# A nanobody against YhbY

The target is the ribosome assembly RNA-binding protein YhbY.

Target sequence: MSNQSKPLGEAQKKHLKRLAHHRRPIVQTGANGLTEAVLAEIERGLNDHELIKTRIVAGDREERSNMIAEICERTGATLVQRIGHVAVLYRPHPEKPRIELPGPGHSRRALAS

Starting nanobody, numbered sequentially: DVQLVESGGGLVQPGGSLRLSCAASGRISRDYTLGWFRQAPGKEREFIGAIRWYYGITYYAVSEKGRFTISRDNSKNTLYLQMNSLRPEDTAVYYCAAKNFLRRPDDPSGVDYWGQGTLVTVSS

Predicted complex (target, then binder):
């Protein structure tokens, strides 16, 4: 099963990375991995914030990568960045996005804020 | 609470195209994934793809790359399956399905609501 996530332009991704830099992880997977309860918490975080960090507890890098991929497939979120054991996830509200993105473009363009 | 009615099936020649529709009753909850399955004679029900209704984000079975496109029209409460480059092996009854997104989209056992199915026959 594969997920067709919306592609982010380079400027958009850079903008999201900057916004996420000081955010704290709000969800952590537990010993049982990606349970329905954890998935529901991730969903709530995406609904509330659109851009969240999730700490991924896994035995190795491959397991962590597989878990991140499944989260993105199940929630429809885009992986913006992976920082060690933390995945930065983005999913805008379809009608009333709270995070304003620049147009998809080159990273050379500076963003206010 | 959700009733699903498929339409658009029929006879089509190999290489042709067909668009299936699935009309859903009422408002589809933020929690629902709507999708398509098919069942050819003598085979198990096969996942094609699905959409997280509220977010408009699609998933496809790995085997269905490139020929099939899932979309929705929120104003008409309708799910679509666009099928291109059809082949005789695409002959099947096509089913619309709705389920909670917490369940895996490719598992038919977790489906909350099924449509009645629409037959697609691909033959010369």
């Amino acid at each position: 099963m594969s997920n067709q996530s919306k592609p982010l332009g380079e400027a958009q991704k850079k903008h999201l990375k900057r916004l996420a830099h000081h955010r704290r992880p709000i969800v952590q997977t537990g010993a049982n991995g990606l349970t329905e309860a954890v998935l529901a918490e991730i969903e709530r975080g995406l609904n509330d914030h659109e851009l969240i960090k999730t700490r991924i507890v896994a035995g190795d890098r491959e397991e962590r990568s597989n878990m991140i991929a499944e989260i993105c497939e199940r929630t429809g979120a885009t992986l913006v960045q992976r920082i060690g054991h933390v995945a930065v996830l983005y999913r805008p509200h379809p009608e009333k996005p709270r995070i304003e993105l620049p147009g998809p473009g080159h990273s050379r363009r500076a963003l206010a804020s | 609470d959700v009733q699903l009615v498929e339409s658009g099936g029929g006879l089509v020649q190999p290489g042709g195209s067909l668009r299936l529709s699935c009309a859903a009753s009422g408002r589809i909850s933020r929690d629902y994934t709507l999708g398509w399955f098919r069942q050819a004679p003598g085979k198990e029900r096969e996942f094609i793809g699905a959409i997280r209704w509220y977010y408009g984000i699609t998933y496809y079975a790995v085997s269905e790359k490139g020929r099939f496109t899932i979309s929705r029209d929120n104003s008409k409460n309708t799910l679509y399956l666009q099928m291109n480059s059809l082949r005789p092996e695409d002959t099947a009854v096509y089913y619309c399905a709705a389920k909670n997104f917490l369940r895996r989209p490719d598992d038919p056992s977790g489906v909350d609501y099924w449509g009645q199915g629409t037959l697609v026959t691909v033959s010369s």

Every structure and binding outcome here is a computed prediction, not a measurement.

## The flanks of CDR2 and CDR3

Round 1 makes the replacements I57Q and P105D. The binder's Ile57, in CDR2, rests on target Gly76, while Pro105, in CDR3, grazes target Arg74. With both made, the binder is predicted to grip more tightly, and it becomes the incumbent, the design that further edits build on. Gln57 keeps the Gly76 contact and hydrogen-bonds to target Ser5 and the Ala77 backbone, while Asp105 stays peripheral. The pose shifts, and binder Arg103 loses its salt bridge to target Glu36. The new amide may help, but neither replacement is tested alone.

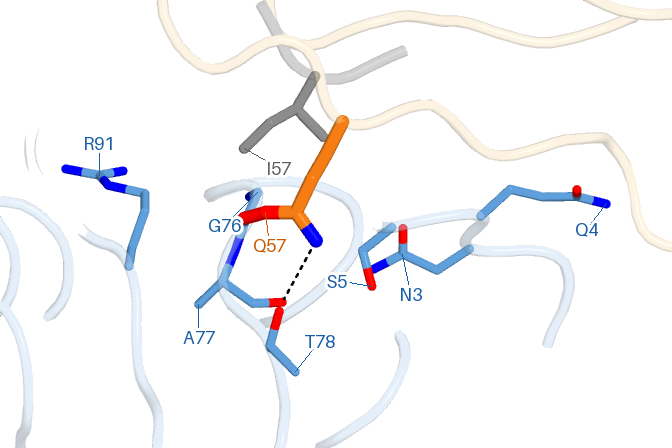
I57Q near target Ser5, Gly76 and Ala77, with the old side chain gray, the new one orange and target residues blue. Dashes in these pictures mark polar contacts in a single prediction; the discussion ignores those that don't recur across predictions.

Round 2 tries R103W, where the arginine now only brushes target Glu36 and Arg74. The predicted binding call is a large loss. No reliable pose emerges; perhaps a bulky aromatic ring suits this charged patch poorly.

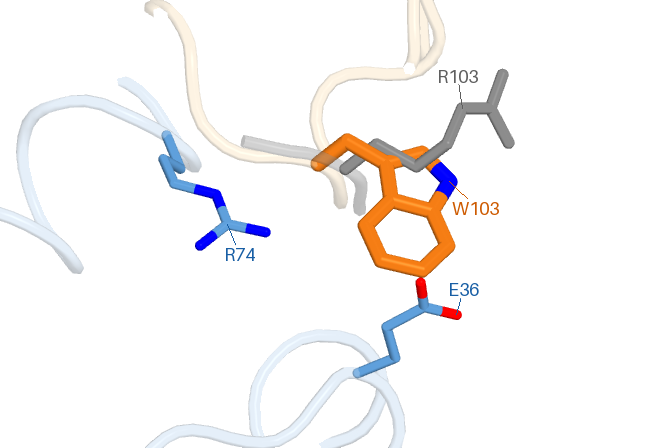
R103W overlaid on the earlier pose, beside target Glu36 and Arg74.

Round 3 combines T33V, Q57I and K99R. Of the old residues, only Gln57 holds the target steadily, at Ser5, Gly76 and Ala77. This variant is expected to associate less readily than the incumbent. Its placement is uncertain, and losing the glutamine's hydrogen bonds is only one possible cause.

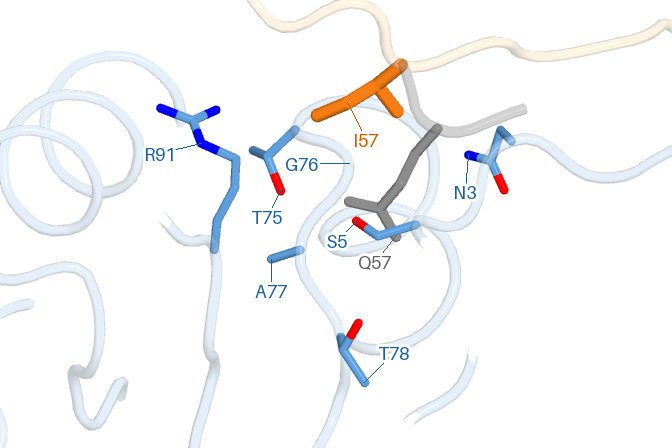
Q57I near target Ser5, Gly76 and Ala77.

## The helical face and the N-terminal tail

Round 4 pairs T58S with L102Y. Binder Thr58 hydrogen-bonds to the target's Gln4 backbone; Leu102 lies against target Glu36, Leu39 and Ala40 and makes a backbone hydrogen bond to Arg74. The modelled grip becomes far looser. No dependable pose forms, possibly because tyrosine is too large for the leucine's place, though this round cannot separate the two edits.

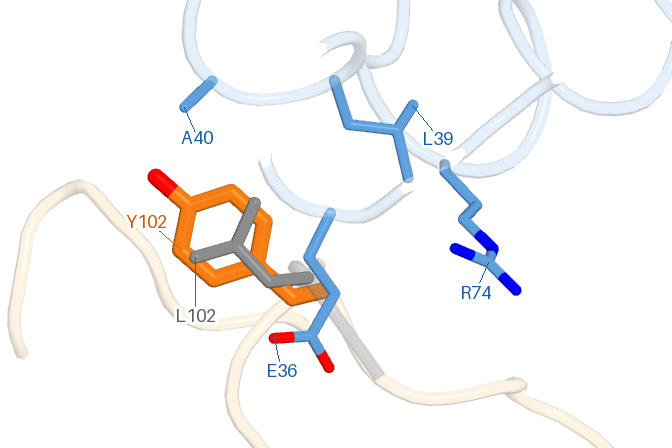
L102Y beside target Glu36, Leu39 and Ala40.

Round 5 tests R52H. Binder Arg52 forms a salt bridge with target Glu43 and hydrogen-bonds to the backbone of Arg74 and Thr75, close to the like charge of target Arg91. The computed call is a heavy loss, with no settled pose. Histidine, shorter and mostly neutral, probably cannot sustain that network.

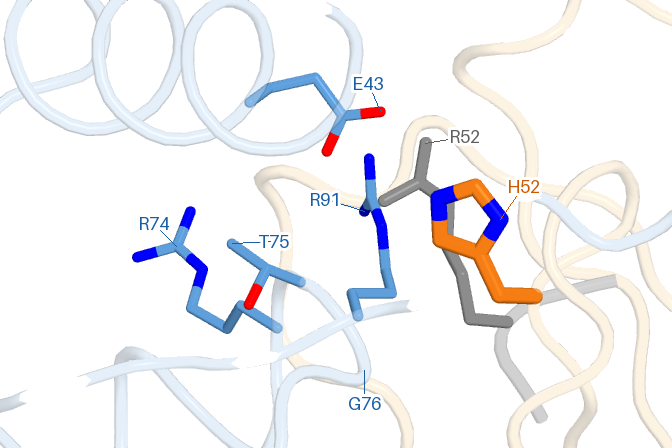
R52H among target Glu43, Arg74, Thr75 and Arg91.

Round 6 makes T58I, replacing the threonine bonded to the target's Gln4 backbone. The variant is predicted to associate far less readily and cannot be placed reliably. A larger, nonpolar side chain may sit badly against this polar tail.

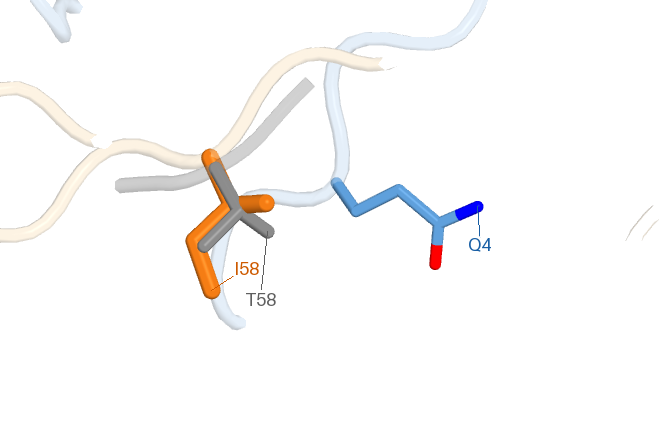
T58I overlaid on the earlier pose, beside target Gln4.

Round 7 tries T58S alone, at the same contact with target Gln4. The binder is now expected to grip more tightly, and this becomes the incumbent. Ser58 has no steady contact, but binder Arg52 gains packing against target Gly76, and Gln57 a hydrogen bond to target Thr78. A small polar residue may let the loop settle. The result also points to L102Y as the problem in round 4.

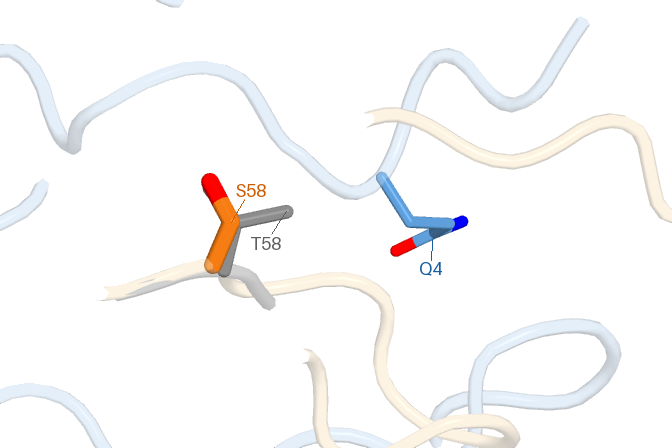
T58S beside target Gln4.

## Around target Glu43 and Arg91

Round 8 brings Y55E, Y59V and L102W. Binder Tyr55 lies on target Arg91 and Pro94 and hydrogen-bonds to Asn47 and Arg91; Tyr59 leans on target Glu73, and Leu102 on the helix around target Leu39. The predicted call is a large loss, without a credible pose. Removing two rings or enlarging the leucine could each spoil the fit.

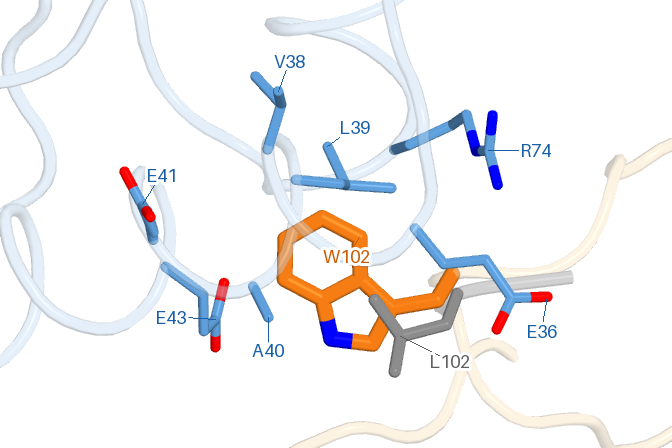
L102W overlaid on the earlier pose, near target Glu36, Leu39 and Ala40.

Round 9 makes F101D. Binder Phe101 covers target Leu39 and Glu43, with a backbone hydrogen bond to Arg74. The variant is modelled as associating far less readily, and its pose is unresolved. The likely cause is trading nonpolar packing for a negative charge beside Glu43.

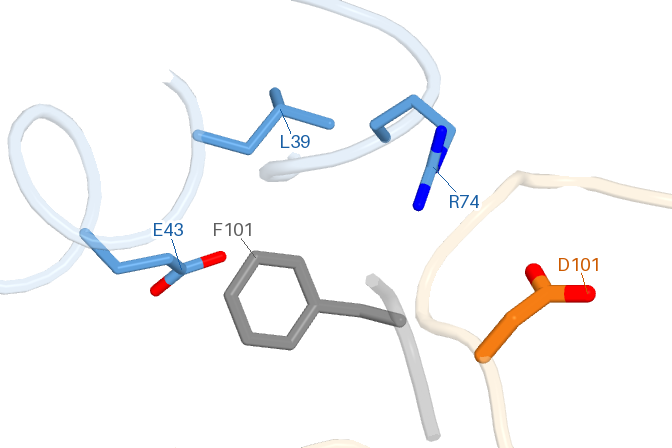
F101D near target Leu39, Glu43 and Arg74.

Round 10 tests R52Q at the arginine linking target Glu43 with Arg74, Thr75 and Gly76. The predicted grip is far looser, with no clear pose. Glutamine can donate hydrogen bonds, so this and the histidine result suggest that charge and reach matter.

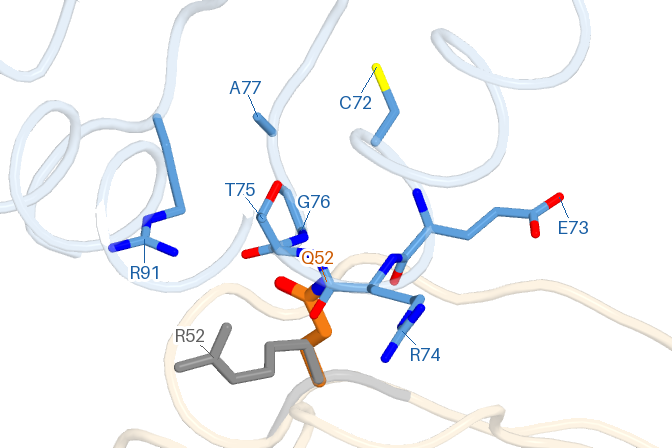
R52Q overlaid on the earlier pose, near target Arg74, Thr75 and Gly76.

Round 11 makes Y55T, replacing the tyrosine that meets target Asn47, Arg91 and Pro94. The computed call is a steep loss. No trustworthy pose results; threonine is probably too short to cover the surface the ring did.

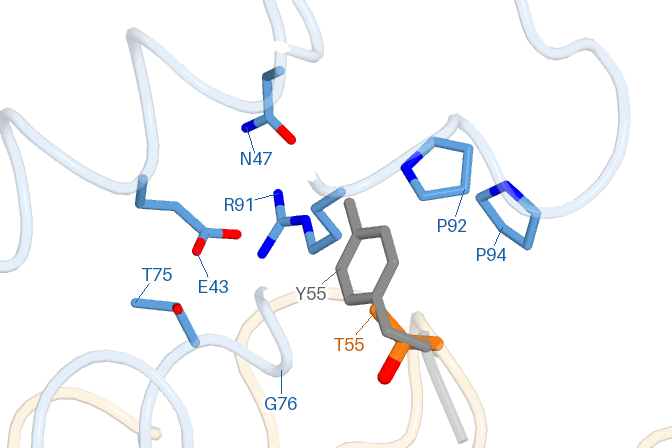
Y55T near target Asn47, Arg91 and Pro94.

Round 12 tries L102V, where leucine spans target Glu36, Leu39 and Ala40. This variant is expected to associate less readily. Val102 keeps Glu36 and the backbone bond to Arg74 but no longer reaches Leu39 or Ala40, which likely explains the loss. The contacts gained in round 7 also vanish, as does binder Phe101's backbone bond.

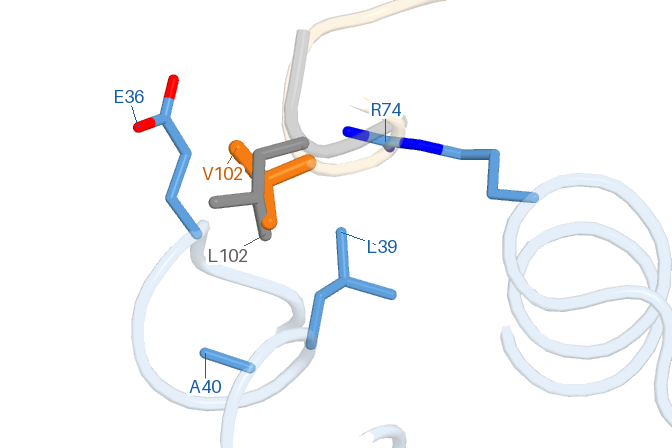
L102V beside target Glu36, Leu39, Ala40 and Arg74.

Round 13 combines Y55M, Y59P and R104T. Binder Tyr55 sits on target Arg91 and Pro94, Tyr59 on target Glu73, and Arg104 skims target Glu70 and Arg74. The modelled grip is far looser, and the placement doubtful. Lost ring packing or a proline-constrained backbone could be responsible.

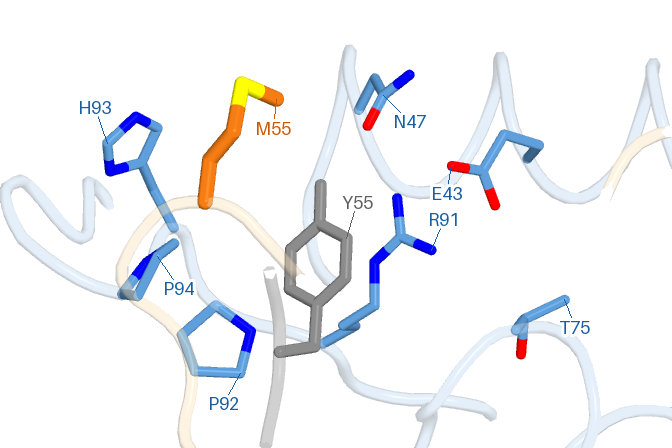
Y55M overlaid on the earlier pose, near target Asn47, Arg91 and Pro94.

## The rim and its neighbours

Round 14 makes G56N, at a glycine in faint contact with target Ser5. The predicted call is a large loss. Asn56 finds no steady partner, and binder Arg52, Gln57 and Phe101 each lose a contact. The loop may need a backbone shape that glycine adopts more easily.

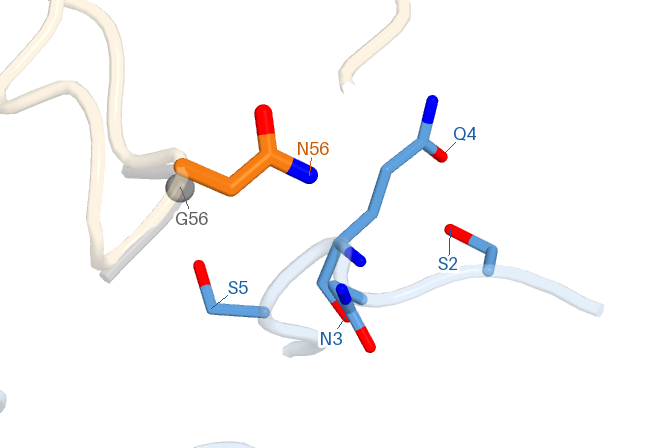
G56N near target Gln4 and Ser5.

Round 15 introduces R30D, I51T and R104K. Binder Arg30 grazes target Asn47, Ile51 has no steady contact, and Arg104 brushes target Glu70 and Arg74. The variant is predicted to associate more readily and becomes the incumbent. Asp30 and Thr51 hold nothing steadily, and Lys104 just reaches target Arg74. Binder Tyr55 gains packing on target Gly76 but loses its hydrogen bonds, and Tyr54 loses its bond to target His93. These contacts do not readily explain the gain.

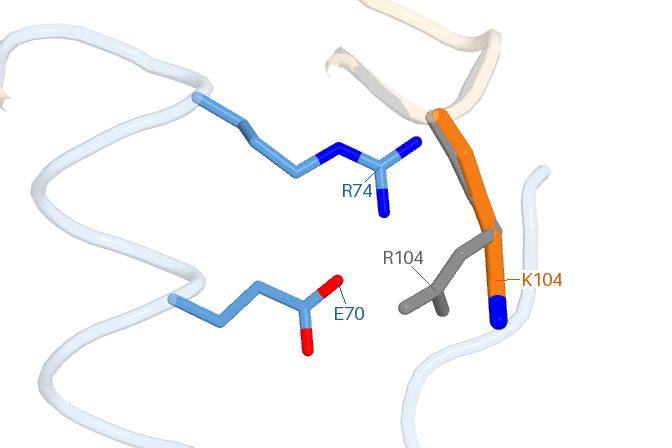
R104K near target Glu70 and Arg74.

Round 16 tests D31T, at a CDR1 aspartate with no lasting target contact. The computed grip tightens, and the replacement is kept. Thr31 has no lasting contact either, so the reason is unclear.

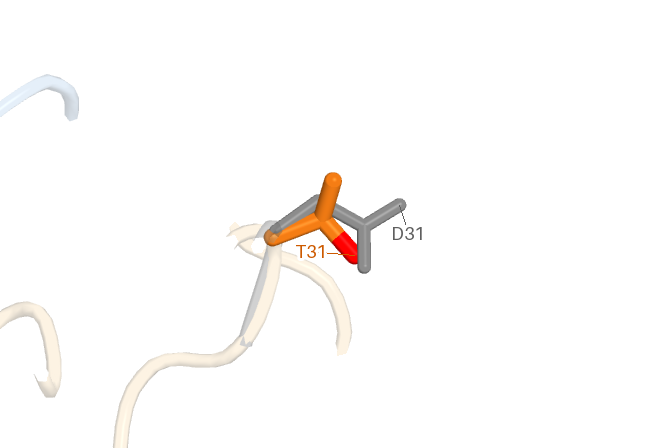
D31T, with no target residue close enough to draw.

Round 17 combines R52H, S58T and R103F. Binder Arg52 still pairs with target Glu43; in this incumbent, Ser58 hydrogen-bonds to target Gln4, and Arg103's backbone to target Arg74. The predicted call is a heavy loss, with no convincing pose. R52H alone was very costly, so it may suffice as an explanation.

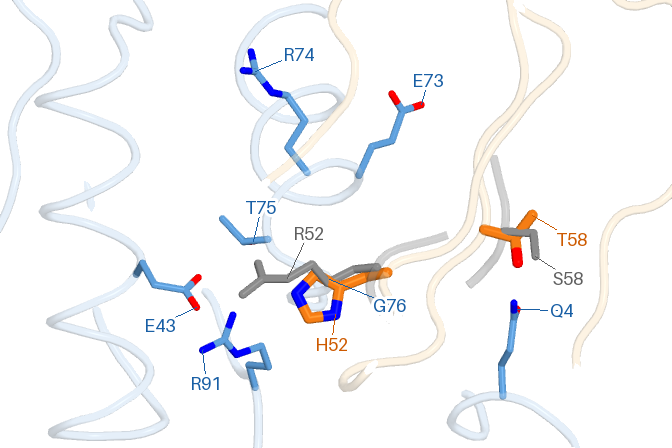
R52H and S58T overlaid on the earlier pose, near target Gln4, Glu43 and Arg74.

## The whole interface

The best design is the one from round 16, carrying R30D, D31T, I51T, I57Q, T58S, R104K and P105D. It is predicted to bind far better than the starting nanobody, with a confidently modelled interface.

Final sequence: DVQLVESGGGLVQPGGSLRLSCAASGRISDTYTLGWFRQAPGKEREFIGATRWYYGQSYYAVSEKGRFTISRDNSKNTLYLQMNSLRPEDTAVYYCAAKNFLRKDDDPSGVDYWGQGTLVTVSS

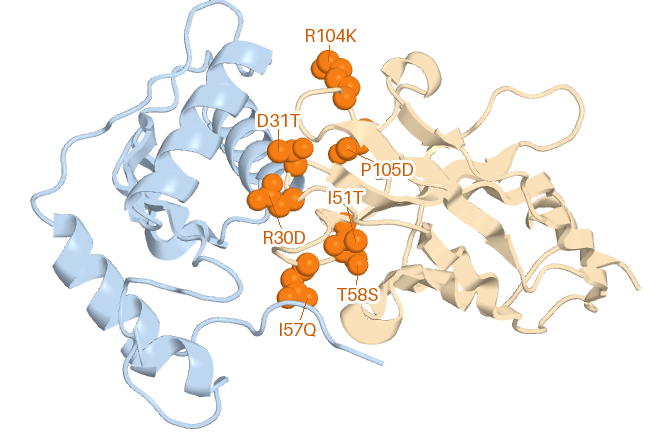
The final complex, with the target pale blue, the binder pale orange and side chains that differ from the start as orange spheres.

The predictions favor a binder anchored by arginine at 52, reaching target Glu43 and the backbone of Arg74 and Thr75. Around it they favor tyrosine at 55 against target Arg91 and Pro94, apparently more for its ring than its hydrogen bonds, along with phenylalanine at 101 and leucine at 102 on the helix around target Leu39. Beside the target's N-terminal tail, they prefer glycine at 56, a small polar serine at 58 and probably glutamine at 57.

They disfavor shorter, neutral side chains at 52, a small residue at 55, isoleucine at 58, an acid at 101, a smaller or aromatic residue at 102, and a bulky ring at 103. Every predicted gain comes from edits at or beyond the edge of the interface, with the central side chains left in place.